# Edits to a minibinder against a TraI domain-containing protein

The target was a bacterial TraI domain-containing protein, possibly a single domain of it. The site comprised a β-strand and nearby loops, approached by a 65-residue minibinder.

Target sequence: DFERKWLSVLETCADWYSSMPLRPEQHPEPGGAFRATVETVYYALRLSGGQKFGADQPSERRRKLEPQYLYAVFLAACCTWLDEPFRHFQFYRLRDQAEWSPAAHGAFSAWLEGGEYRVQRREAPLPIERMRTALLARSILGNTRLELLES

Starting binder: MKIYASKDIINSAGKLFELSDEFPEDFDQYIVIPYKNKPYYVIVDTDDDEELKKIVKELKEKIKK

Folding the sequences together gives this model.
Amino acid sequence: DFERKWLSVLETCADWYSSMPLRPEQHPEPGGAFRATVETVYYALRLSGGQKFGADQPSERRRKLEPQYLYAVFLAACCTWLDEPFRHFQFYRLRDQAEWSPAAHGAFSAWLEGGEYRVQRREAPLPIERMRTALLARSILGNTRLELLES
Amino acid sequence: MKIYASKDIINSAGKLFELSDEFPEDFDQYIVIPYKNKPYYVIVDTDDDEELKKIVKELKEKIKK
Repeated sequence: DFERKWLSVLETCADWYSSMPLRPEQHPEPGGAFRATVETVYYALRLSGGQKFGADQPSERRRKLEPQYLYAVFLAACCTWLDEPFRHFQFYRLRDQAEWSPAAHGAFSAWLEGGEYRVQRREAPLPIERMRTALLARSILGNTRLELLES
Repeated sequence: MKIYASKDIINSAGKLFELSDEFPEDFDQYIVIPYKNKPYYVIVDTDDDEELKKIVKELKEKIKK
């Protein structure tokens, strides 16, 4: 039940990140973006779990709220890098030389359909656009999970 | 031109080309050639479209066997 909630988010993230690299300086290899996401989730949960464990009064209320807090940390961590590959790289489908655009094409894996592609390093990364990142997070998480973050 | 393959391919059947599991640190671009949705070959530092097409074709033929 609870494990299915966590696993389904990771599967959705894996589908979005696909085989994309993260950025030239960190995980530039295929699969790097999802690898970085898993690392981010691991460290974020370790920090949160370590800080919450062993608290005094009122321990009963903390135990009831702690799983929801940890889940919110998990969700935020999963969404850390959603726009990073696009900011740092251009992706070209080899069969027709089309360039991937998340706004026009949606998920990379669905657009690519298992084909060959070229990864081109941008001369400079695109600016951070918080609205684009927020829209991607909504797409990945859905309204139900977003309500958990807000509560 | 360098051809890098995922560890799965190198461990099982990487005898067809000189393959490496070390991804280069400096690059401007690379090509990803998927294999059975998991392993892949990566071709780095190529700008010859015709040679690239030939190599991709050869890799796909060898992989299908």

All structures were predicted, and the rankings were computed from them rather than measured.

Initially, the binder's first strand and preceding loop formed backbone hydrogen bonds with target Y117, V119 and R121. Binder aromatics covered the target's P28–P30 loop, and binder K60 made a salt bridge with target E116. Each step below edited the current lead, the best design up to that point.

## 1. S6Q

S6Q ranked higher than the start and became the current lead. Neither side chain at this loop position held a steady target contact. Binder D49 gained a hydrogen bond to target Q97, so any benefit was probably indirect.

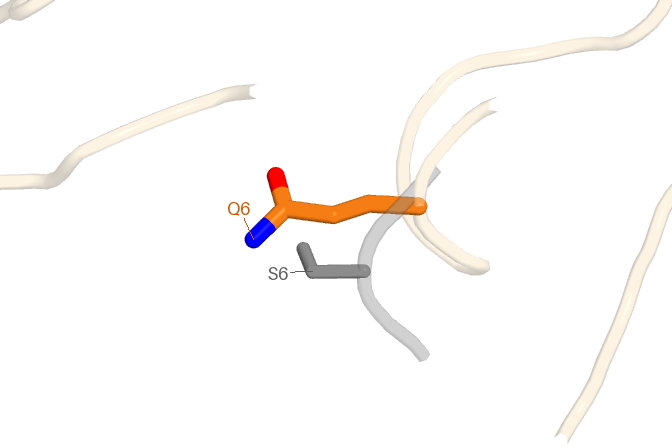
S6Q, with the old binder overlaid on the new pose and no target residue near enough to draw; close-ups show old side chains in gray, new in orange and target residues in blue. The close-ups each come from a single predicted structure, whose polar contacts are dashed; only those that persist from model to model count as bonds in the text.

## 2. D28G and Y41E

This pair ranked far lower. Glycine at loop position 28 kept the backbone bonds to target Q120 and R121 but lost the side-chain bond to Q120. On the second strand, glutamate gave up tyrosine's contact with target P30. Added flexibility or lost aromatic cover could have been responsible.

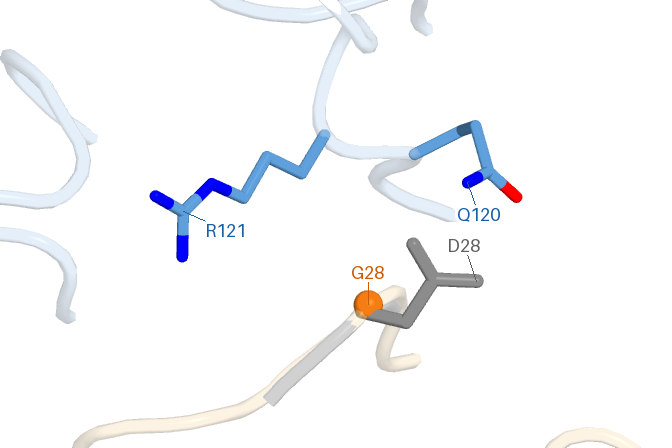
D28G beside target Q120 and R121.

## 3. F23W and V32G

Together, F23W and V32G ranked far lower. The larger loop aromatic still touched target E29 and P30, but no longer P28. Glycine in the first strand retained backbone pairing with target Y117 but lost the packing against it. Glycine also tends to destabilize strands, although its effect was not isolated.

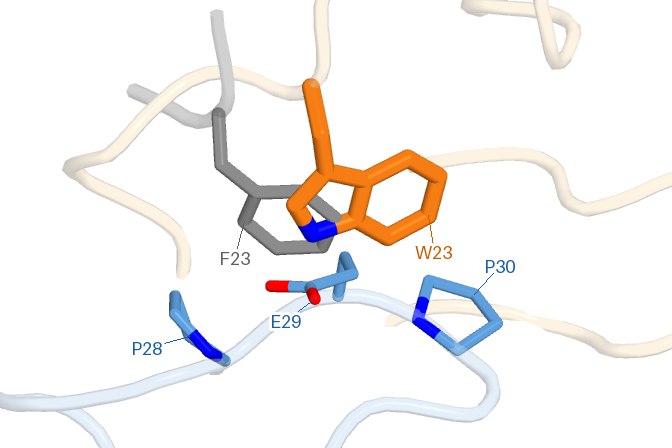
F23W with target P28, E29 and P30.

## 4. Q29H and I33E

With Q29H and I33E, the design ranked far lower and could not be placed reliably. In the first strand, Q29 had hydrogen-bonded to target R118, and I33 had rested against target E116. A carboxylate at 33 might repel E116, but no dependable structure was available to show this.

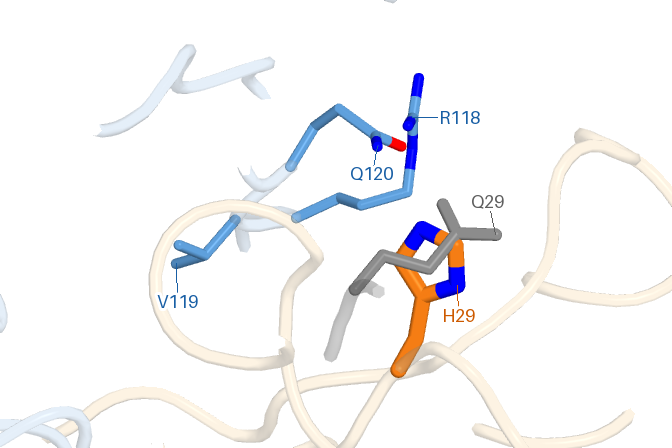
Q29H overlaid on the earlier pose, with target R118, V119 and Q120.

## 5. V32I, I33V, V56I and K60E

These four edits ranked far lower, leaving the binding geometry uncertain. Binder V32 had contacted target Y117, while I33 and the helix residues V56 and K60 had surrounded target E116. K60E replaced a salt-bridge partner with a like charge, one plausible cost among several.

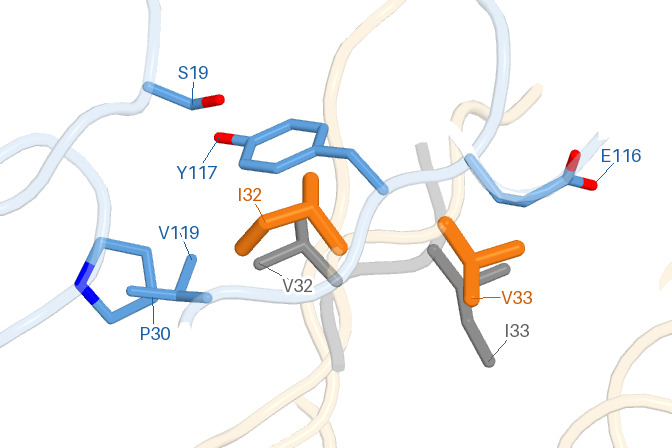
V32I and I33V near target S19, P30, E116, Y117 and V119.

## 6. Q29E

Q29E alone ranked far lower. Glutamate replaced glutamine's hydrogen bond to target R118 with a salt bridge and still touched target Q120. However, binder E25, D28 and D49 lost hydrogen bonds to target R121, Q120 and Q97, respectively. The new charge pair apparently did not compensate for the disturbance around it.

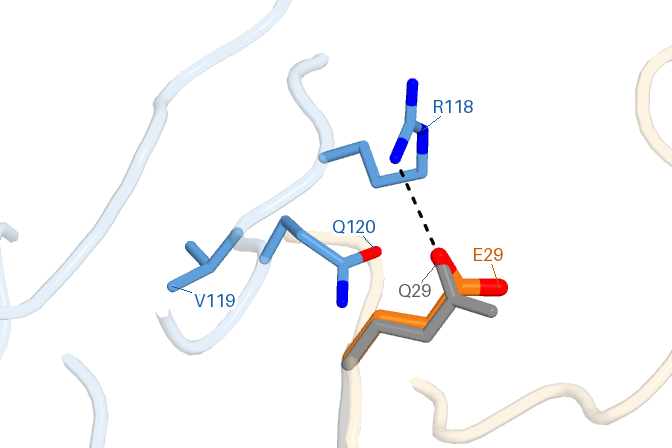
Q29E with target R118, V119 and Q120.

## 7. F27H, D47E, D49E and K60R

The variant carrying these edits ranked far lower and had no trustworthy pose. Binder F27 had nestled against target P24, P28 and F89, a nonpolar patch probably less suited to histidine. The other edits kept their charges but altered side chains near target R118, Q97 and E116. Their contributions could not be separated.

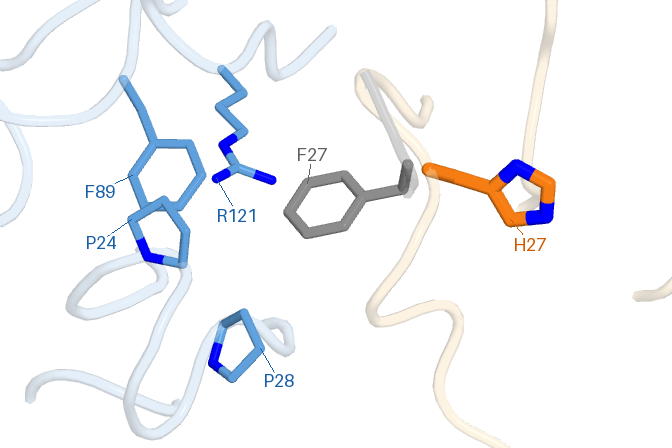
F27H near target P24, P28, F89 and R121.

## 8. V32F

V32F ranked far lower. The ring kept valine's contacts with target Y117 and also reached target S19 and P30. Meanwhile, binder I31 lost contact with target R118, and D28 lost a hydrogen bond to target Q120. The added bulk may have shifted the paired strand.

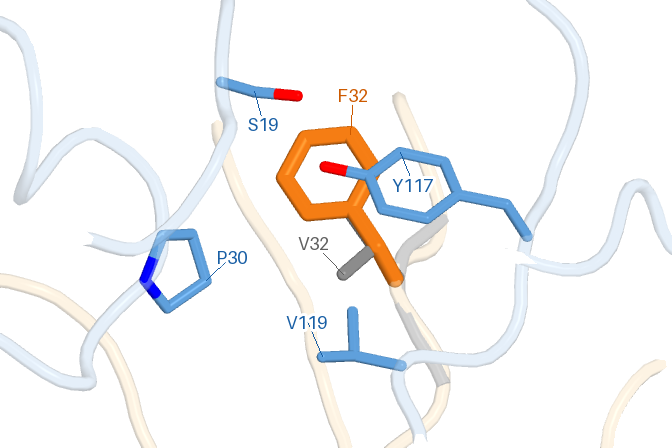
V32F among target S19, P30, Y117 and V119.

## 9. P34T, Y41F, D47L and L52E

This combination ranked far lower, and its placement was unreliable. Binder P34 had lain against target G115 and E116, and Y41 against target P30; D47 and L52 had only grazed the target. Losing proline's rigidity or charging a hydrophobic helix position might have mattered, but neither was tested alone.

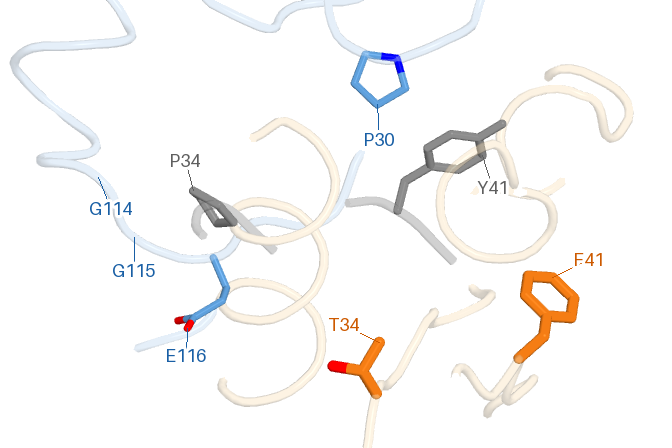
P34T and Y41F overlaid on the earlier pose, with target P30, G114, G115 and E116.

## 10. V32I

On its own, V32I ranked far lower. Valine had paired with and leaned against target Y117, whereas the isoleucine variant had no reliable pose. One extra methylene was enough, suggesting little room here. This edit could also have accounted for step 5.

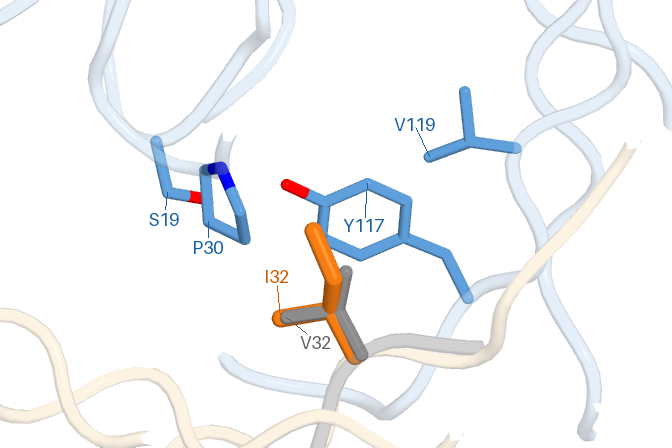
V32I near target S19, P30, Y117 and V119.

## 11. E25T and V32S

E25T with V32S ranked higher and became the current lead. Loop residue 25 exchanged a backbone bond to target R121 for contact with target P28. Serine kept both pairing and packing with target Y117, and binder Y30 gained contact with target P21. A small side chain at 32 may let the strand settle closely, though the two edits shared the credit.

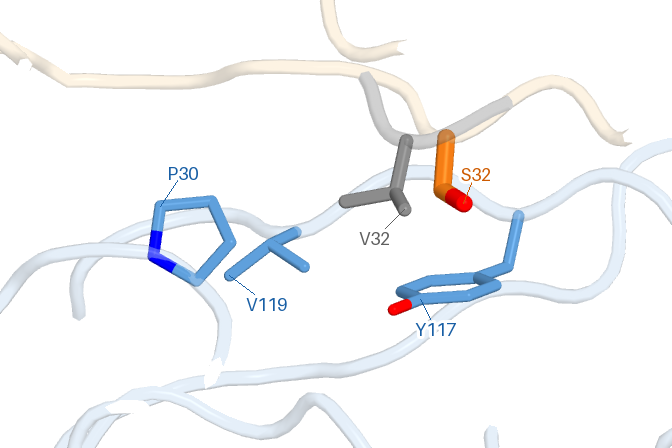
V32S with target P30, Y117 and V119.

## 12. K7P

K7P ranked lower. Neither residue at this loop position touched the target steadily. Binder F17 lost contact with target G31, while I31 gained one with target L94. Proline may have reshaped the loop, but the contacts gave no clear explanation.

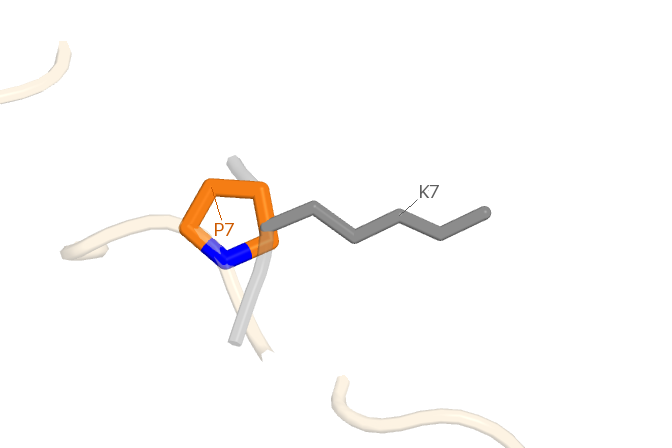
K7P, with no target residue near enough to draw.

## 13. I9P, Y30F, P39N and D49P

This set ranked higher, and all four edits entered the current lead. F30 kept tyrosine's contacts with target P21, P30 and V119, a nonpolar setting compatible with losing the hydroxyl. Near the start of the helix, P49 rested against target Q97 where aspartate had hydrogen-bonded. Positions 9 and 39 had no steady contacts, and binder L16 newly touched target R35. No single edit could be credited.

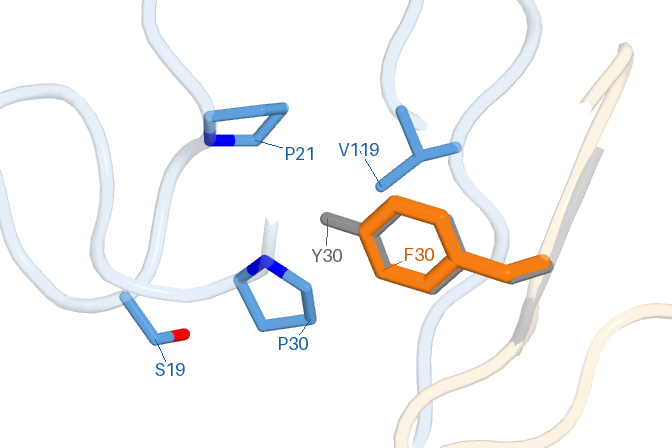
Y30F among target S19, P21, P30 and V119.

## 14. F17L, F23W, D47E and L52M

These edits ranked about level with the current lead and were not kept. In the binder's long loop, L17 retained contacts with target P30, G31 and R35 but lost S19, while W23 added a hydrogen bond to the target P28 backbone. M52 reached target R118, and E47 had no steady contact. Binder L16 and T25 each lost a contact, so gains and losses may have cancelled. Tolerance of W23 here cast suspicion on V32G in step 3.

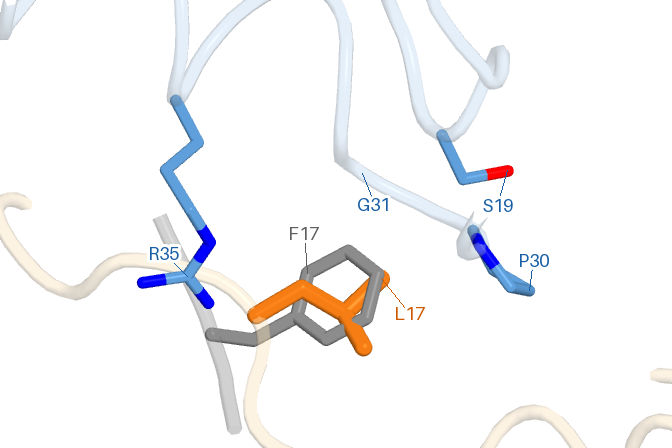
F17L with target S19, P30, G31 and R35.

## 15. F17Y, L19N, P49V and L52F

The resulting design ranked far lower. Loop residues 17 and 19 lost all steady target contacts, including those with P30, and binder L16 left target V38. In the helix, V49 still touched target Q97, and F52 engaged target L94 and R118. The added polarity may have loosened the loop from its largely nonpolar patch.

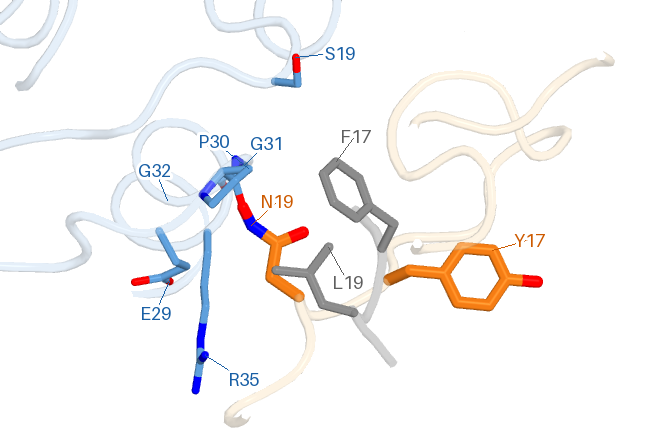
F17Y and L19N near target S19, E29, P30, G31, G32 and R35.

## 16. F17Y and I31T

Paired with I31T, F17Y again ranked far lower. Y17 lacked steady contacts, and binder L16 lost target R35 and V38. In the strand, threonine only brushed target R118, against which isoleucine had packed. The repeated loss at 17 suggested a poorly accommodated hydroxyl, although F17Y was never tested alone.

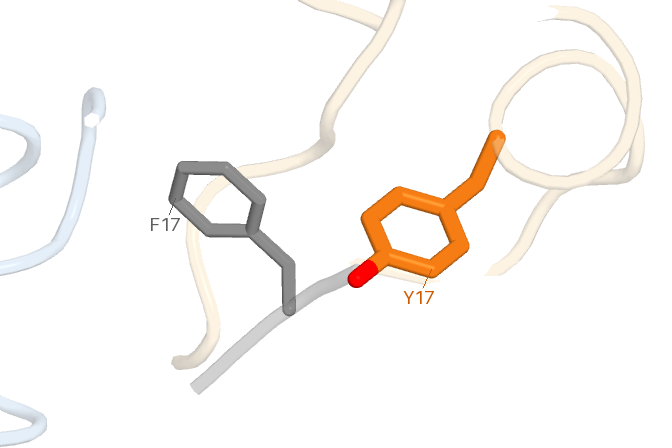
F17Y, with the old binder overlaid on the new pose and no target residue near enough to draw.

## 17. D47Y

D47Y left the ranking essentially unchanged and was not kept. Aspartate in this loop had only skimmed target R118; tyrosine lay against R118 and Q120 and hydrogen-bonded to the latter. These added contacts brought no clear predicted benefit.

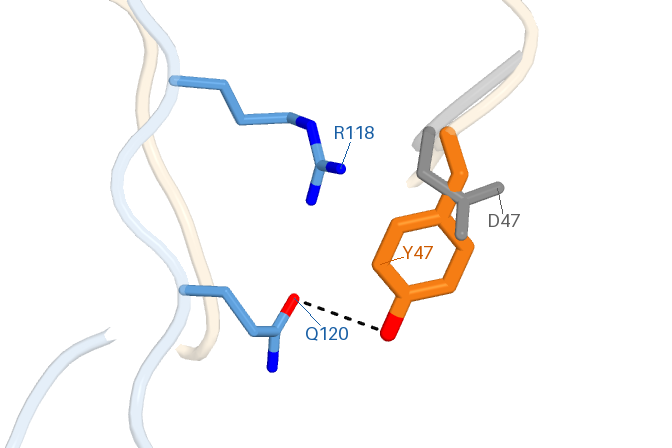
D47Y with target R118 and Q120.

## 18. Q29W and I31S

Q29W with I31S ranked far lower and yielded no dependable complex. Both original strand residues had engaged target R118, Q29 by a hydrogen bond and I31 by packing. A bulky ring at 29 and a short polar side chain at 31 probably reproduced neither interaction well.

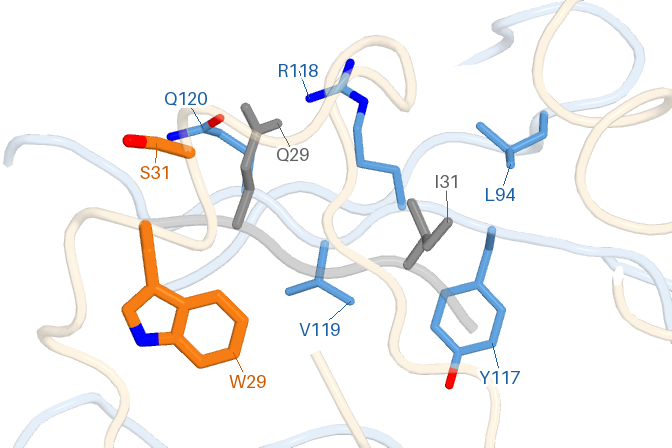
Q29W and I31S overlaid on the earlier pose, with target L94, Y117, R118, V119 and Q120.

## What the predictions favor

The best design came from step 13 and carried S6Q, I9P, E25T, Y30F, V32S, P39N and D49P. It ranked far higher than the start, with a confidently predicted interface.

Final binder: MKIYAQKDPINSAGKLFELSDEFPTDFDQFISIPYKNKNYYVIVDTDDPEELKKIVKELKEKIKK

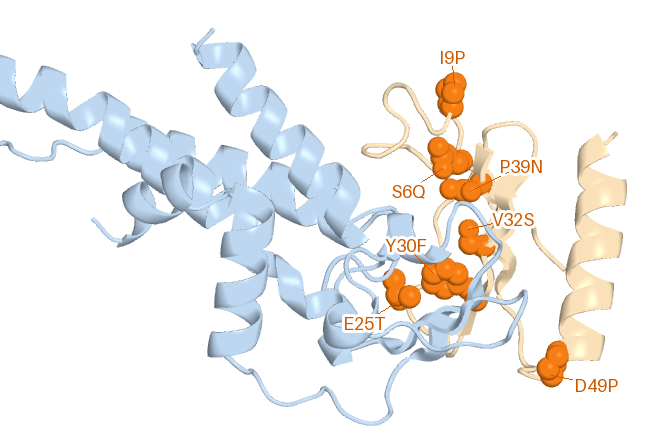
The final complex, with the target in pale blue, the binder in pale orange and side chains changed from the start as orange spheres.

The predictions favored backbone pairing of binder residues 28, 30 and 32 with target R121, V119 and Y117. Position 32 suited a small side chain, serine or valine; isoleucine and phenylalanine each ranked far lower, as did the variant containing glycine. Beside target R118, neutral Q29 and hydrophobic I31 were preferred, and glutamate at 29 did poorly despite its salt bridge.

Around target P28 and P30, the models favored nonpolar cover from binder F17, L19, F23, F27, F30 and Y41, with L16 against the target helix at F34, R35 and V38. Variants with added polarity at 17, 19 or 27, or with charge at 41, ranked far lower, though always alongside other edits. Target E116 was met by hydrophobic I33, P34 and V56 and positively charged K60, and designs placing acids at 33 or 60 fared badly. Overall, the predictions favored preserving this close fit over adding bulk or peripheral contacts.